# Reading an antibody interface on an AAA family ATPase

## The target and its site

Our target was an AAA family ATPase from an uncultured Rikenella species, and the sequence here may be just one domain of it. Proteins of this family use ATP to drive mechanical work.

Target sequence: MIHRTLEDKLRQLATKYPFVTITGPRQSGKSTLAEMTFPDYHRVSLEDLDNRAFAAEDPRGFIATYPARTIIDEVQRVPSLLSYLQTHADRERQTGMYILTGSQNTELMEAVDQS

The binder was an antibody Fv, with a heavy chain, HC, and a light chain, LC. Both are numbered sequentially along the chains shown.

Starting binder, HC and LC: VH: EVQLQESGPSLVKPSQTLSLTCSVTGDSISLSTWSWIRKFPGNKLEYMGYIYANGRTYYHPSLKSRISITRDTSKNQHYLQLSSVTTEDTATYYCANTRRGYWGEGTLVTVSA VL: DIVLTQSPATLSVTPGDSVSLSCRASQSVGLHLHWYQQKSHESPRLLIKYASYLESGIPSRFSGSGSGTDFTLSINSVETEDFGMYFCQQTERDPYTFGGGTKLEIK

Every structure here was modelled, and each effect on binding comes from a computed judgement of the interface, not from an experiment.

The modelled site combined a helical stretch of the target (S31, T32, E35, M36) with a strand (H42, R43) and loops around P39, D40, Y66 and P67. It was rich in charge. In the starting model, HC R99 paired with target E35, HC R100 with target D40, LC E92 with target R43, and LC R93 with target D48. Tyrosines from both chains filled in between: HC Y50 and Y52 lay against target H42, while LC Y50 and Y53 covered T32 and M36. The starting binder was our first running best.

## The third HC loop, by E35 and D40

The first design made one replacement in the third HC loop, R99S. The modelled interaction got much weaker, and the running best stayed as it was. R99 had formed a salt bridge with target E35, rested against E35 and P39, and hydrogen-bonded to the backbone of Y41. With serine, the model gave no dependable placement of the binder, so the new contacts can't be read. A likely reason is that serine is short and uncharged, and so can't answer the acid at E35.

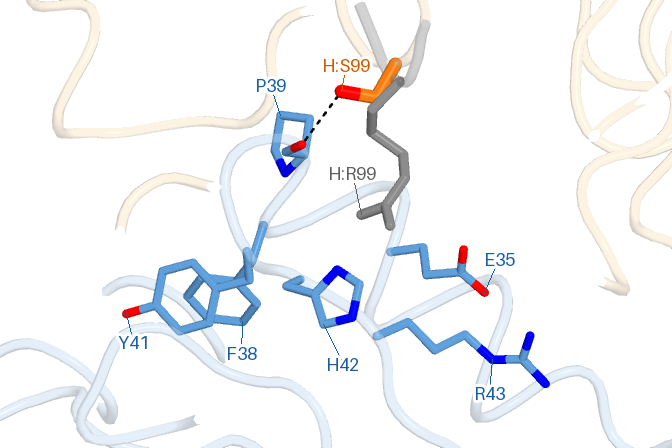
HC R99S in close-up, with the old side chain gray, the new one orange, and target residues including E35, P39 and Y41 blue. In every panel, a dashed line is a polar contact in that particular model; a bond that most other predictions lack is treated as absent in the text.

The second design combined four replacements: HC L31P, N54L and R100D, with LC D94E. Together they were computed to be strongly unfavorable, and none was kept. L31 had offered a backbone hydrogen bond to target R69, N54 had touched P67, and R100 had paired with D40. LC D94 had only grazed D48. No reliable pose came back. R100D would put an acid where a base had faced target D40, a plausible source of trouble, but this design can't separate the four.

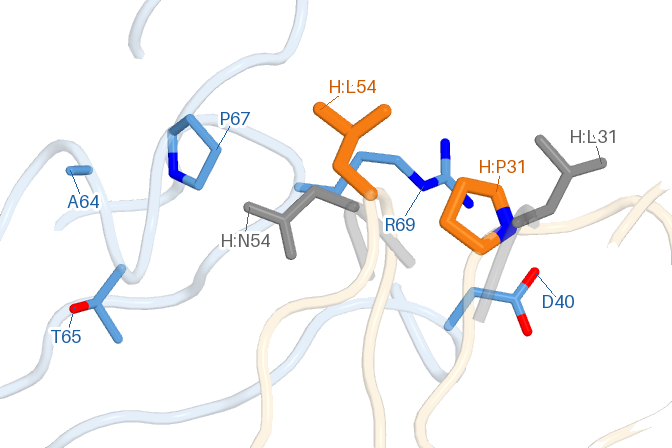
HC N54L and L31P laid onto the earlier design's pose, near target residues D40, A64, T65, P67 and R69.

The third design returned to HC position 99 with R99V. Again the modelled interaction became far weaker, and R99 stayed. Valine has more bulk than serine but no charge either, and once more the binder had no trustworthy placement. Both results fit the idea that a charged partner for target E35 mattered here.

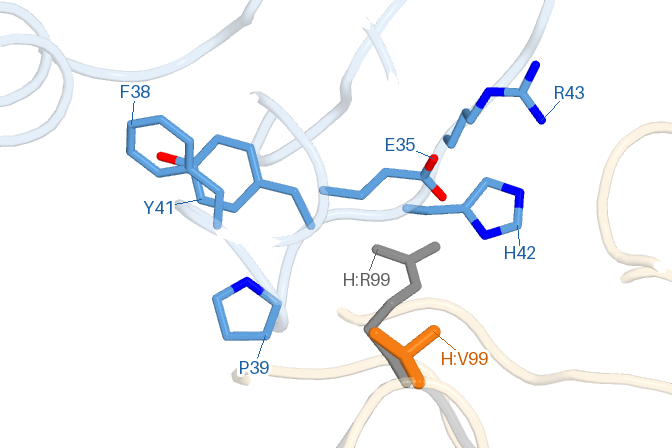
HC R99V laid onto the earlier design's pose, near target residues E35, F38, P39, Y41, H42 and R43.

## The second HC loop, by T65 and P67

The fourth design paired S32A in the first HC loop with R56V in the second. The modelled interaction got stronger, and both replacements were carried forward into a new running best. A32 still lay against target D40, though the serine's hydrogen bond was gone. V56 still covered T65 but no longer bonded to the backbone of A64. Elsewhere, HC Y52 gained hydrogen bonds to T70 and to the backbones of A68 and R69, while LC H32 lost one to R43. Perhaps small nonpolar side chains suited these two spots well enough, but the pair was never split.

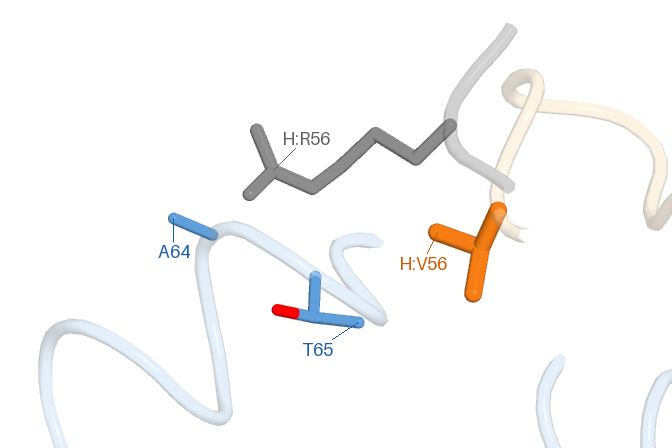
HC R56V in close-up, beside target residues A64 and T65.

The fifth design made a single replacement, HC N54S. It was computed to be neutral, about level with the running best, which stayed unchanged. The asparagine had hydrogen-bonded to the backbone of target T65. Serine kept that bond and also touched P67. Both side chains are small and polar, which probably explains why the swap cost so little.

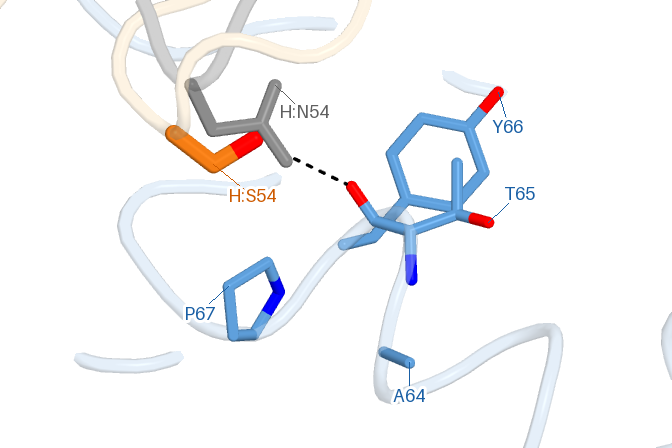
HC N54S in close-up, beside target residues A64, T65, Y66 and P67.

## The shared ground at H42 and R43

The sixth design made four replacements: HC L31R, with LC H32M, Y53V and E92Y. The modelled interaction was far weaker, and all four were dropped. LC H32 had hydrogen-bonded to target S31 and E35 and rested on R43. LC Y53 had touched H3 and M36, and LC E92 had held a salt bridge with R43. The binder's placement was no longer dependable. E92Y removed the negative charge facing R43, and L31R brought a positive charge towards R69. Either could have hurt, but the blame can't be divided.

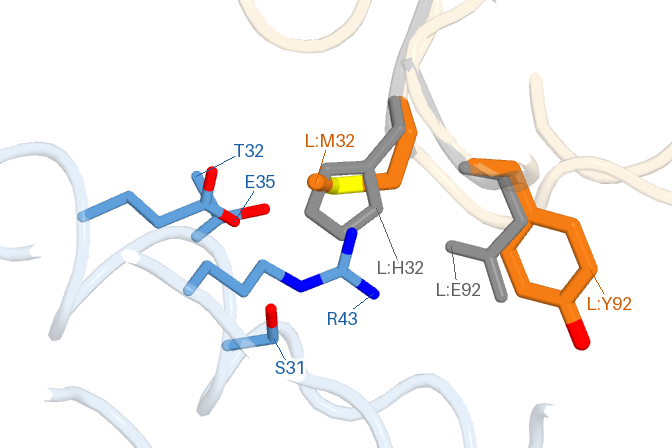
LC H32M and E92Y laid onto the earlier design's pose, near target residues S31, T32, E35 and R43.

The seventh design changed two tyrosines in the second HC loop, Y50L and Y52H. This was computed to be unfavorable, so both tyrosines remained. L50 hardly reached target H42, which Y50 had covered. H52 still lay on H42 and bonded to the backbones of H42 and R69, but the bonds to A68 and T70 were lost. Leucine is smaller than tyrosine and not aromatic, which may account for the thinner cover over H42.

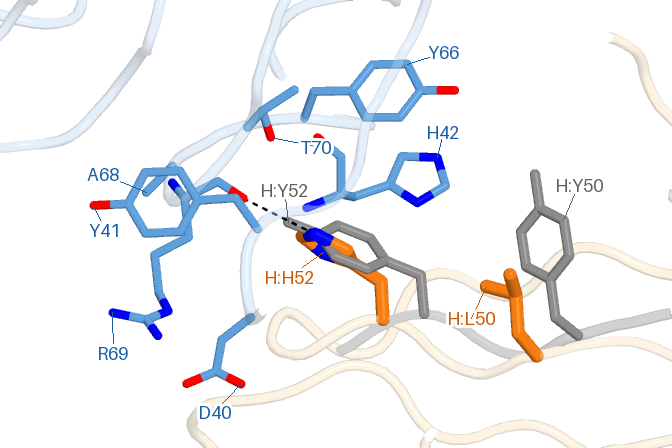
HC Y52H and Y50L in close-up, with target residues including H42, A68, R69 and T70.

The eighth design was a gentler change at a familiar place, HC R99K. The modelled interaction still got weaker, though not as severely as with serine or valine, and arginine stayed. Lysine kept the salt bridge with target E35 and the bond to the backbone of Y41, but no longer rested against E35. Positive charge seemed to preserve part of the arginine's role, but not all of it.

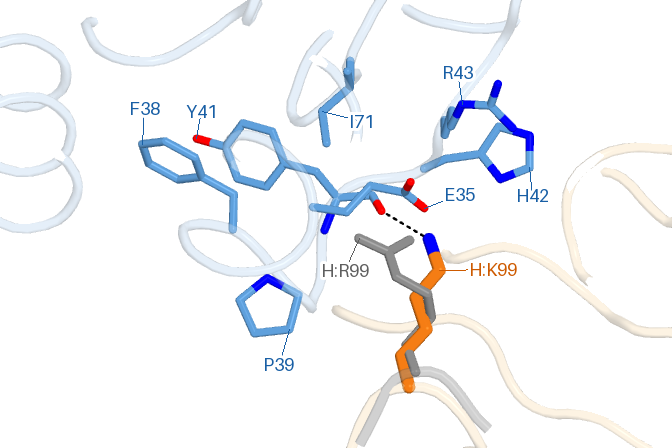
HC R99K in close-up, with target residues including E35, P39, Y41 and H42.

## The first HC loop, by H42 and R69

The ninth design combined HC S28D, T33D and N54S with LC T91S. It was computed to be favorable, and all four replacements entered the running best. The clearest new contact was at HC position 33. T33 had hardly met target H42, whereas D33 hydrogen-bonded to it and lay against it. D28 had no steady contact, S54 now touched P67, and S91 kept the backbone bond to R43. HC Y52 lost its bonds to A68, R69 and T70. An acid beside a histidine is a sensible pairing, so D33 may have helped, but the gain belongs to the group.

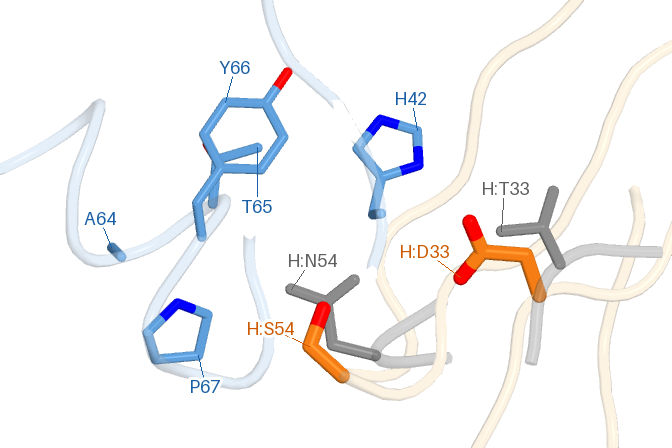
HC N54S and T33D in close-up, with target residues H42, A64, T65, Y66 and P67.

The tenth design replaced that aspartate alone, HC D33Y. The modelled interaction became much weaker, and D33 stayed. Tyrosine gave up the contacts with target H42 and only brushed D40. The disturbance spread: S54 left P67, and R99 lost its packing on E35 and its bond to the E35 backbone. Tyrosine is bulkier and lacks the aspartate's charge, so it was probably a poor fit in this spot.

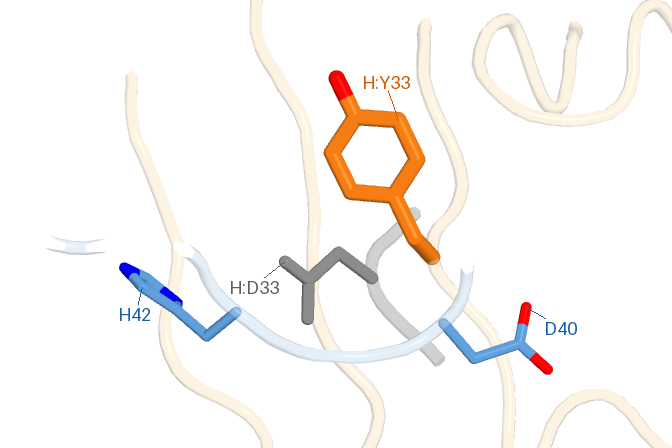
HC D33Y in close-up, beside target residues D40 and H42.

The eleventh design made four replacements: HC V56L, with LC H32D, Y53L and S91I. Together they were computed to be strongly unfavorable, and the running best held. V56 had covered target T65, LC H32 had bonded to S31 and E35, LC Y53 had lain on T32 and M36, and LC S91 had offered its backbone to R43. No dependable pose emerged. H32D would set an acid near target E35, a possible clash of like charges, but the result belongs to all four.

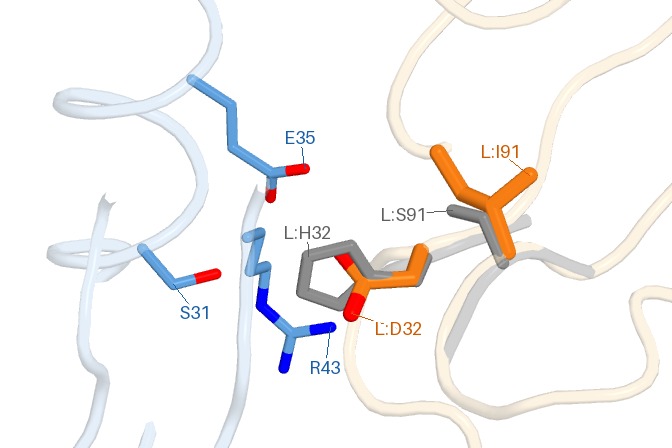
LC H32D and S91I laid onto the earlier design's pose, near target residues S31, E35 and R43.

The twelfth design made one replacement, HC L31Y. The predicted binding was essentially unchanged, and L31 was kept. Leucine and tyrosine made the same contacts: a backbone hydrogen bond to target R69, and packing on it. Since the backbone made the bond, it seems reasonable that the side chain's identity mattered little between these two.

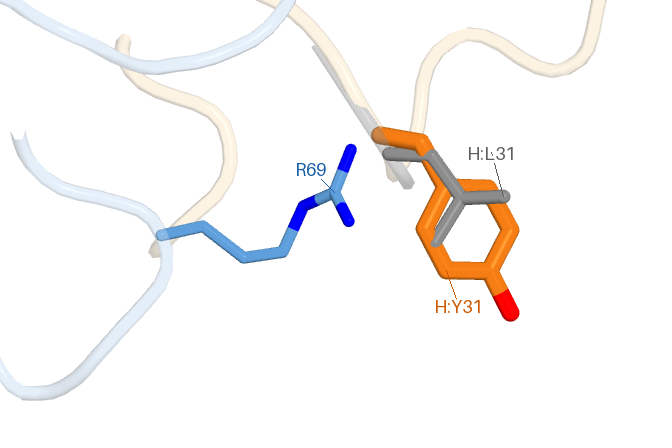
HC L31Y in close-up, beside target residue R69.

## HC position 52, by H42 and Y66

The thirteenth design made a single replacement, HC Y52I. The modelled interaction got stronger, and I52 joined the running best. Isoleucine lay against target H42 and Y66, just as tyrosine had. Nearby, HC Y58 gained a hydrogen bond to Y66. Against that, HC D27 again sat near the like-charged D40, and LC S91 lost its backbone bond to R43. A compact greasy side chain appeared to serve this spot well, although the contacts only partly explain the gain.

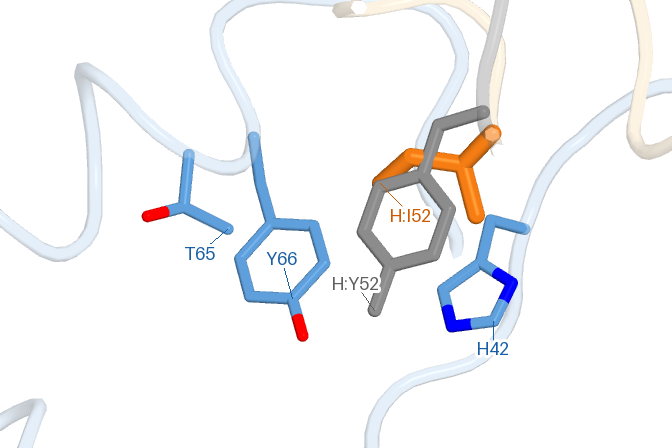
HC Y52I in close-up, beside target residues H42, T65 and Y66.

The fourteenth design made four replacements: HC I52Y, V56F and R99K, with LC H32K. The modelled interaction got weaker, and none was carried forward. Y52 and F56 actually touched more of the target, reaching T65 and A64 respectively. K99 kept its salt bridge with E35 but lost bonds to the backbones of E35 and F38. LC K32 paired with E35 and D73 yet sat close to R43, which is also positive. That repulsion may have contributed, but no single replacement can be held responsible.

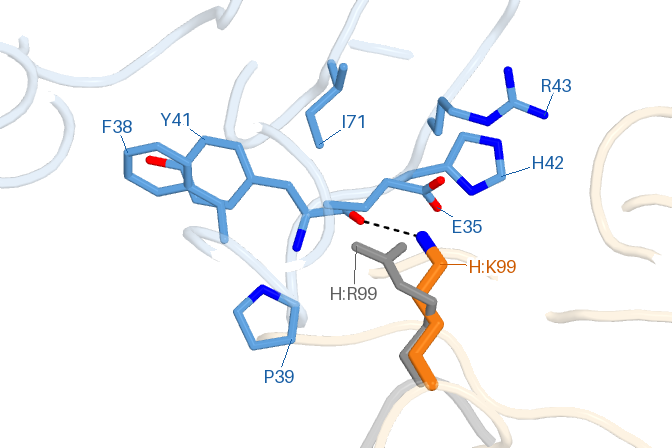
HC R99K in close-up, with target residues including E35, F38, P39 and Y41.

## From the LC loops back to the third HC loop

The fifteenth design made two LC replacements, G30I and Y96H. They were computed to be strongly unfavorable, and the running best stood. Both original residues had been marginal, G30 near target Q27 and Y96 near H42, and neither replacement made steady contact. The whole binder was modelled in a different pose. These slight local contacts don't explain so large a loss.

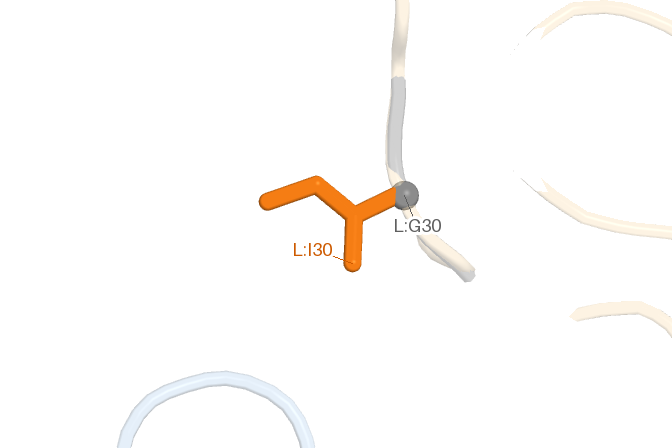
LC G30I in close-up, with the old binder laid onto the new pose and no target residue close enough to be drawn.

The sixteenth design joined HC D33T to LC L31A. The modelled interaction got much weaker, and both replacements were set aside. D33 had bonded to target H42 and rested on it; T33 instead bonded to E57, in a shifted pose. LC L31 had only grazed Q27, G29 and T32, and A31 made no steady contact. Losing the charged partner for H42 may have played a part, but the two changes were not separated.

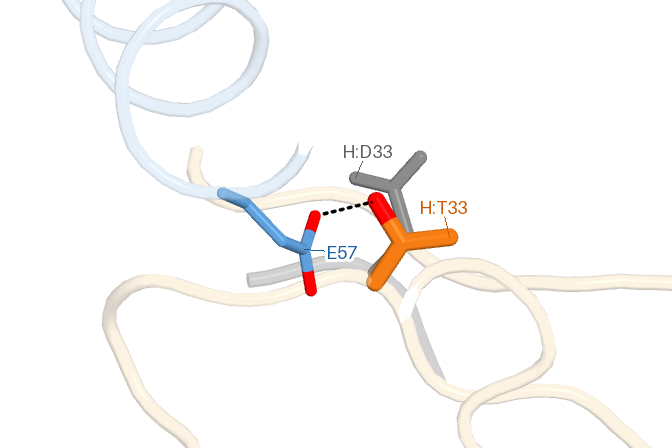
HC D33T in close-up, with the old binder laid onto the new pose and target residue E57 drawn.

The seventeenth design combined HC Y58F with R99K. It was computed to be neutral, and the running best was kept. F58 lost the hydrogen bond to target Y66 and hardly touched it. K99 kept only its bond to the backbone of Y41, without the salt bridge to E35. With those contacts gone, a loss might have been expected, and the contacts don't explain why none was predicted.

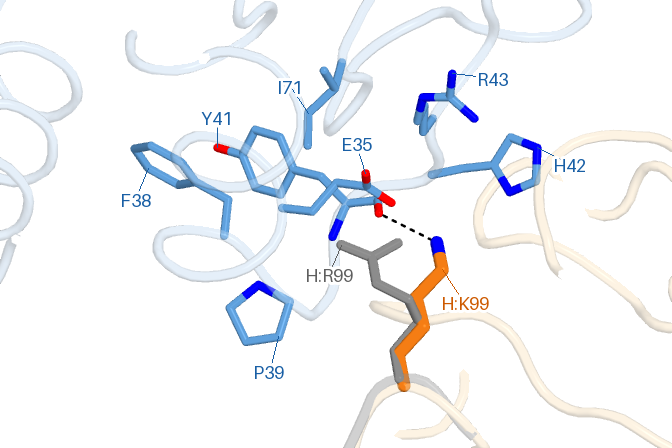
HC R99K in close-up, with target residues including E35, P39, Y41 and H42.

The running best after the thirteenth design was therefore the best overall. It differed from the start by HC S28D, S32A, T33D, Y52I, N54S and R56V, with LC T91S, and its predicted binding was far stronger than the starting binder's.

Final binder, HC and LC: VH: EVQLQESGPSLVKPSQTLSLTCSVTGDDISLADWSWIRKFPGNKLEYMGYIIASGVTYYHPSLKSRISITRDTSKNQHYLQLSSVTTEDTATYYCANTRRGYWGEGTLVTVSA VL: DIVLTQSPATLSVTPGDSVSLSCRASQSVGLHLHWYQQKSHESPRLLIKYASYLESGIPSRFSGSGSGTDFTLSINSVETEDFGMYFCQQSERDPYTFGGGTKLEIK

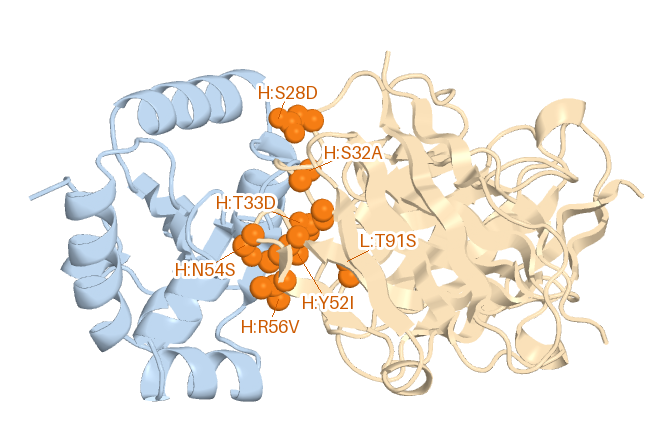
The whole final complex, with the target pale blue, the binder pale orange, and the side chains that differ from the start shown as orange spheres.

## What this target wants from a binder

The predictions favored a positive side chain at HC position 99, facing target E35. Arginine was the safest choice: serine and valine fared far worse, while lysine was worse alone but neutral alongside Y58F. At HC position 33 they favored aspartate beside target H42. Tyrosine there was clearly poor, and threonine did badly in a pair.

HC position 52 suited isoleucine against H42 and Y66. HC position 54 accepted small polar side chains, and position 31 took leucine or tyrosine equally well. Valine at 56 and alanine at 32 came in with a favorable pair, so their separate worth is unproven.

On the LC side, H32, Y53 and E92 were best left alone, since every design that changed them lost ground, always in company with other changes. The same caution covers HC R100, facing target D40, and HC Y50, over H42. LC R93, paired with target D48, was never varied.

What to avoid, on these predictions, is stripping the charge that faces E35, or putting bulk in place of D33. Setting like charges against D40, E35 or R43 also looks unwise, though that rests on chemistry and on mixed designs rather than on an isolated test.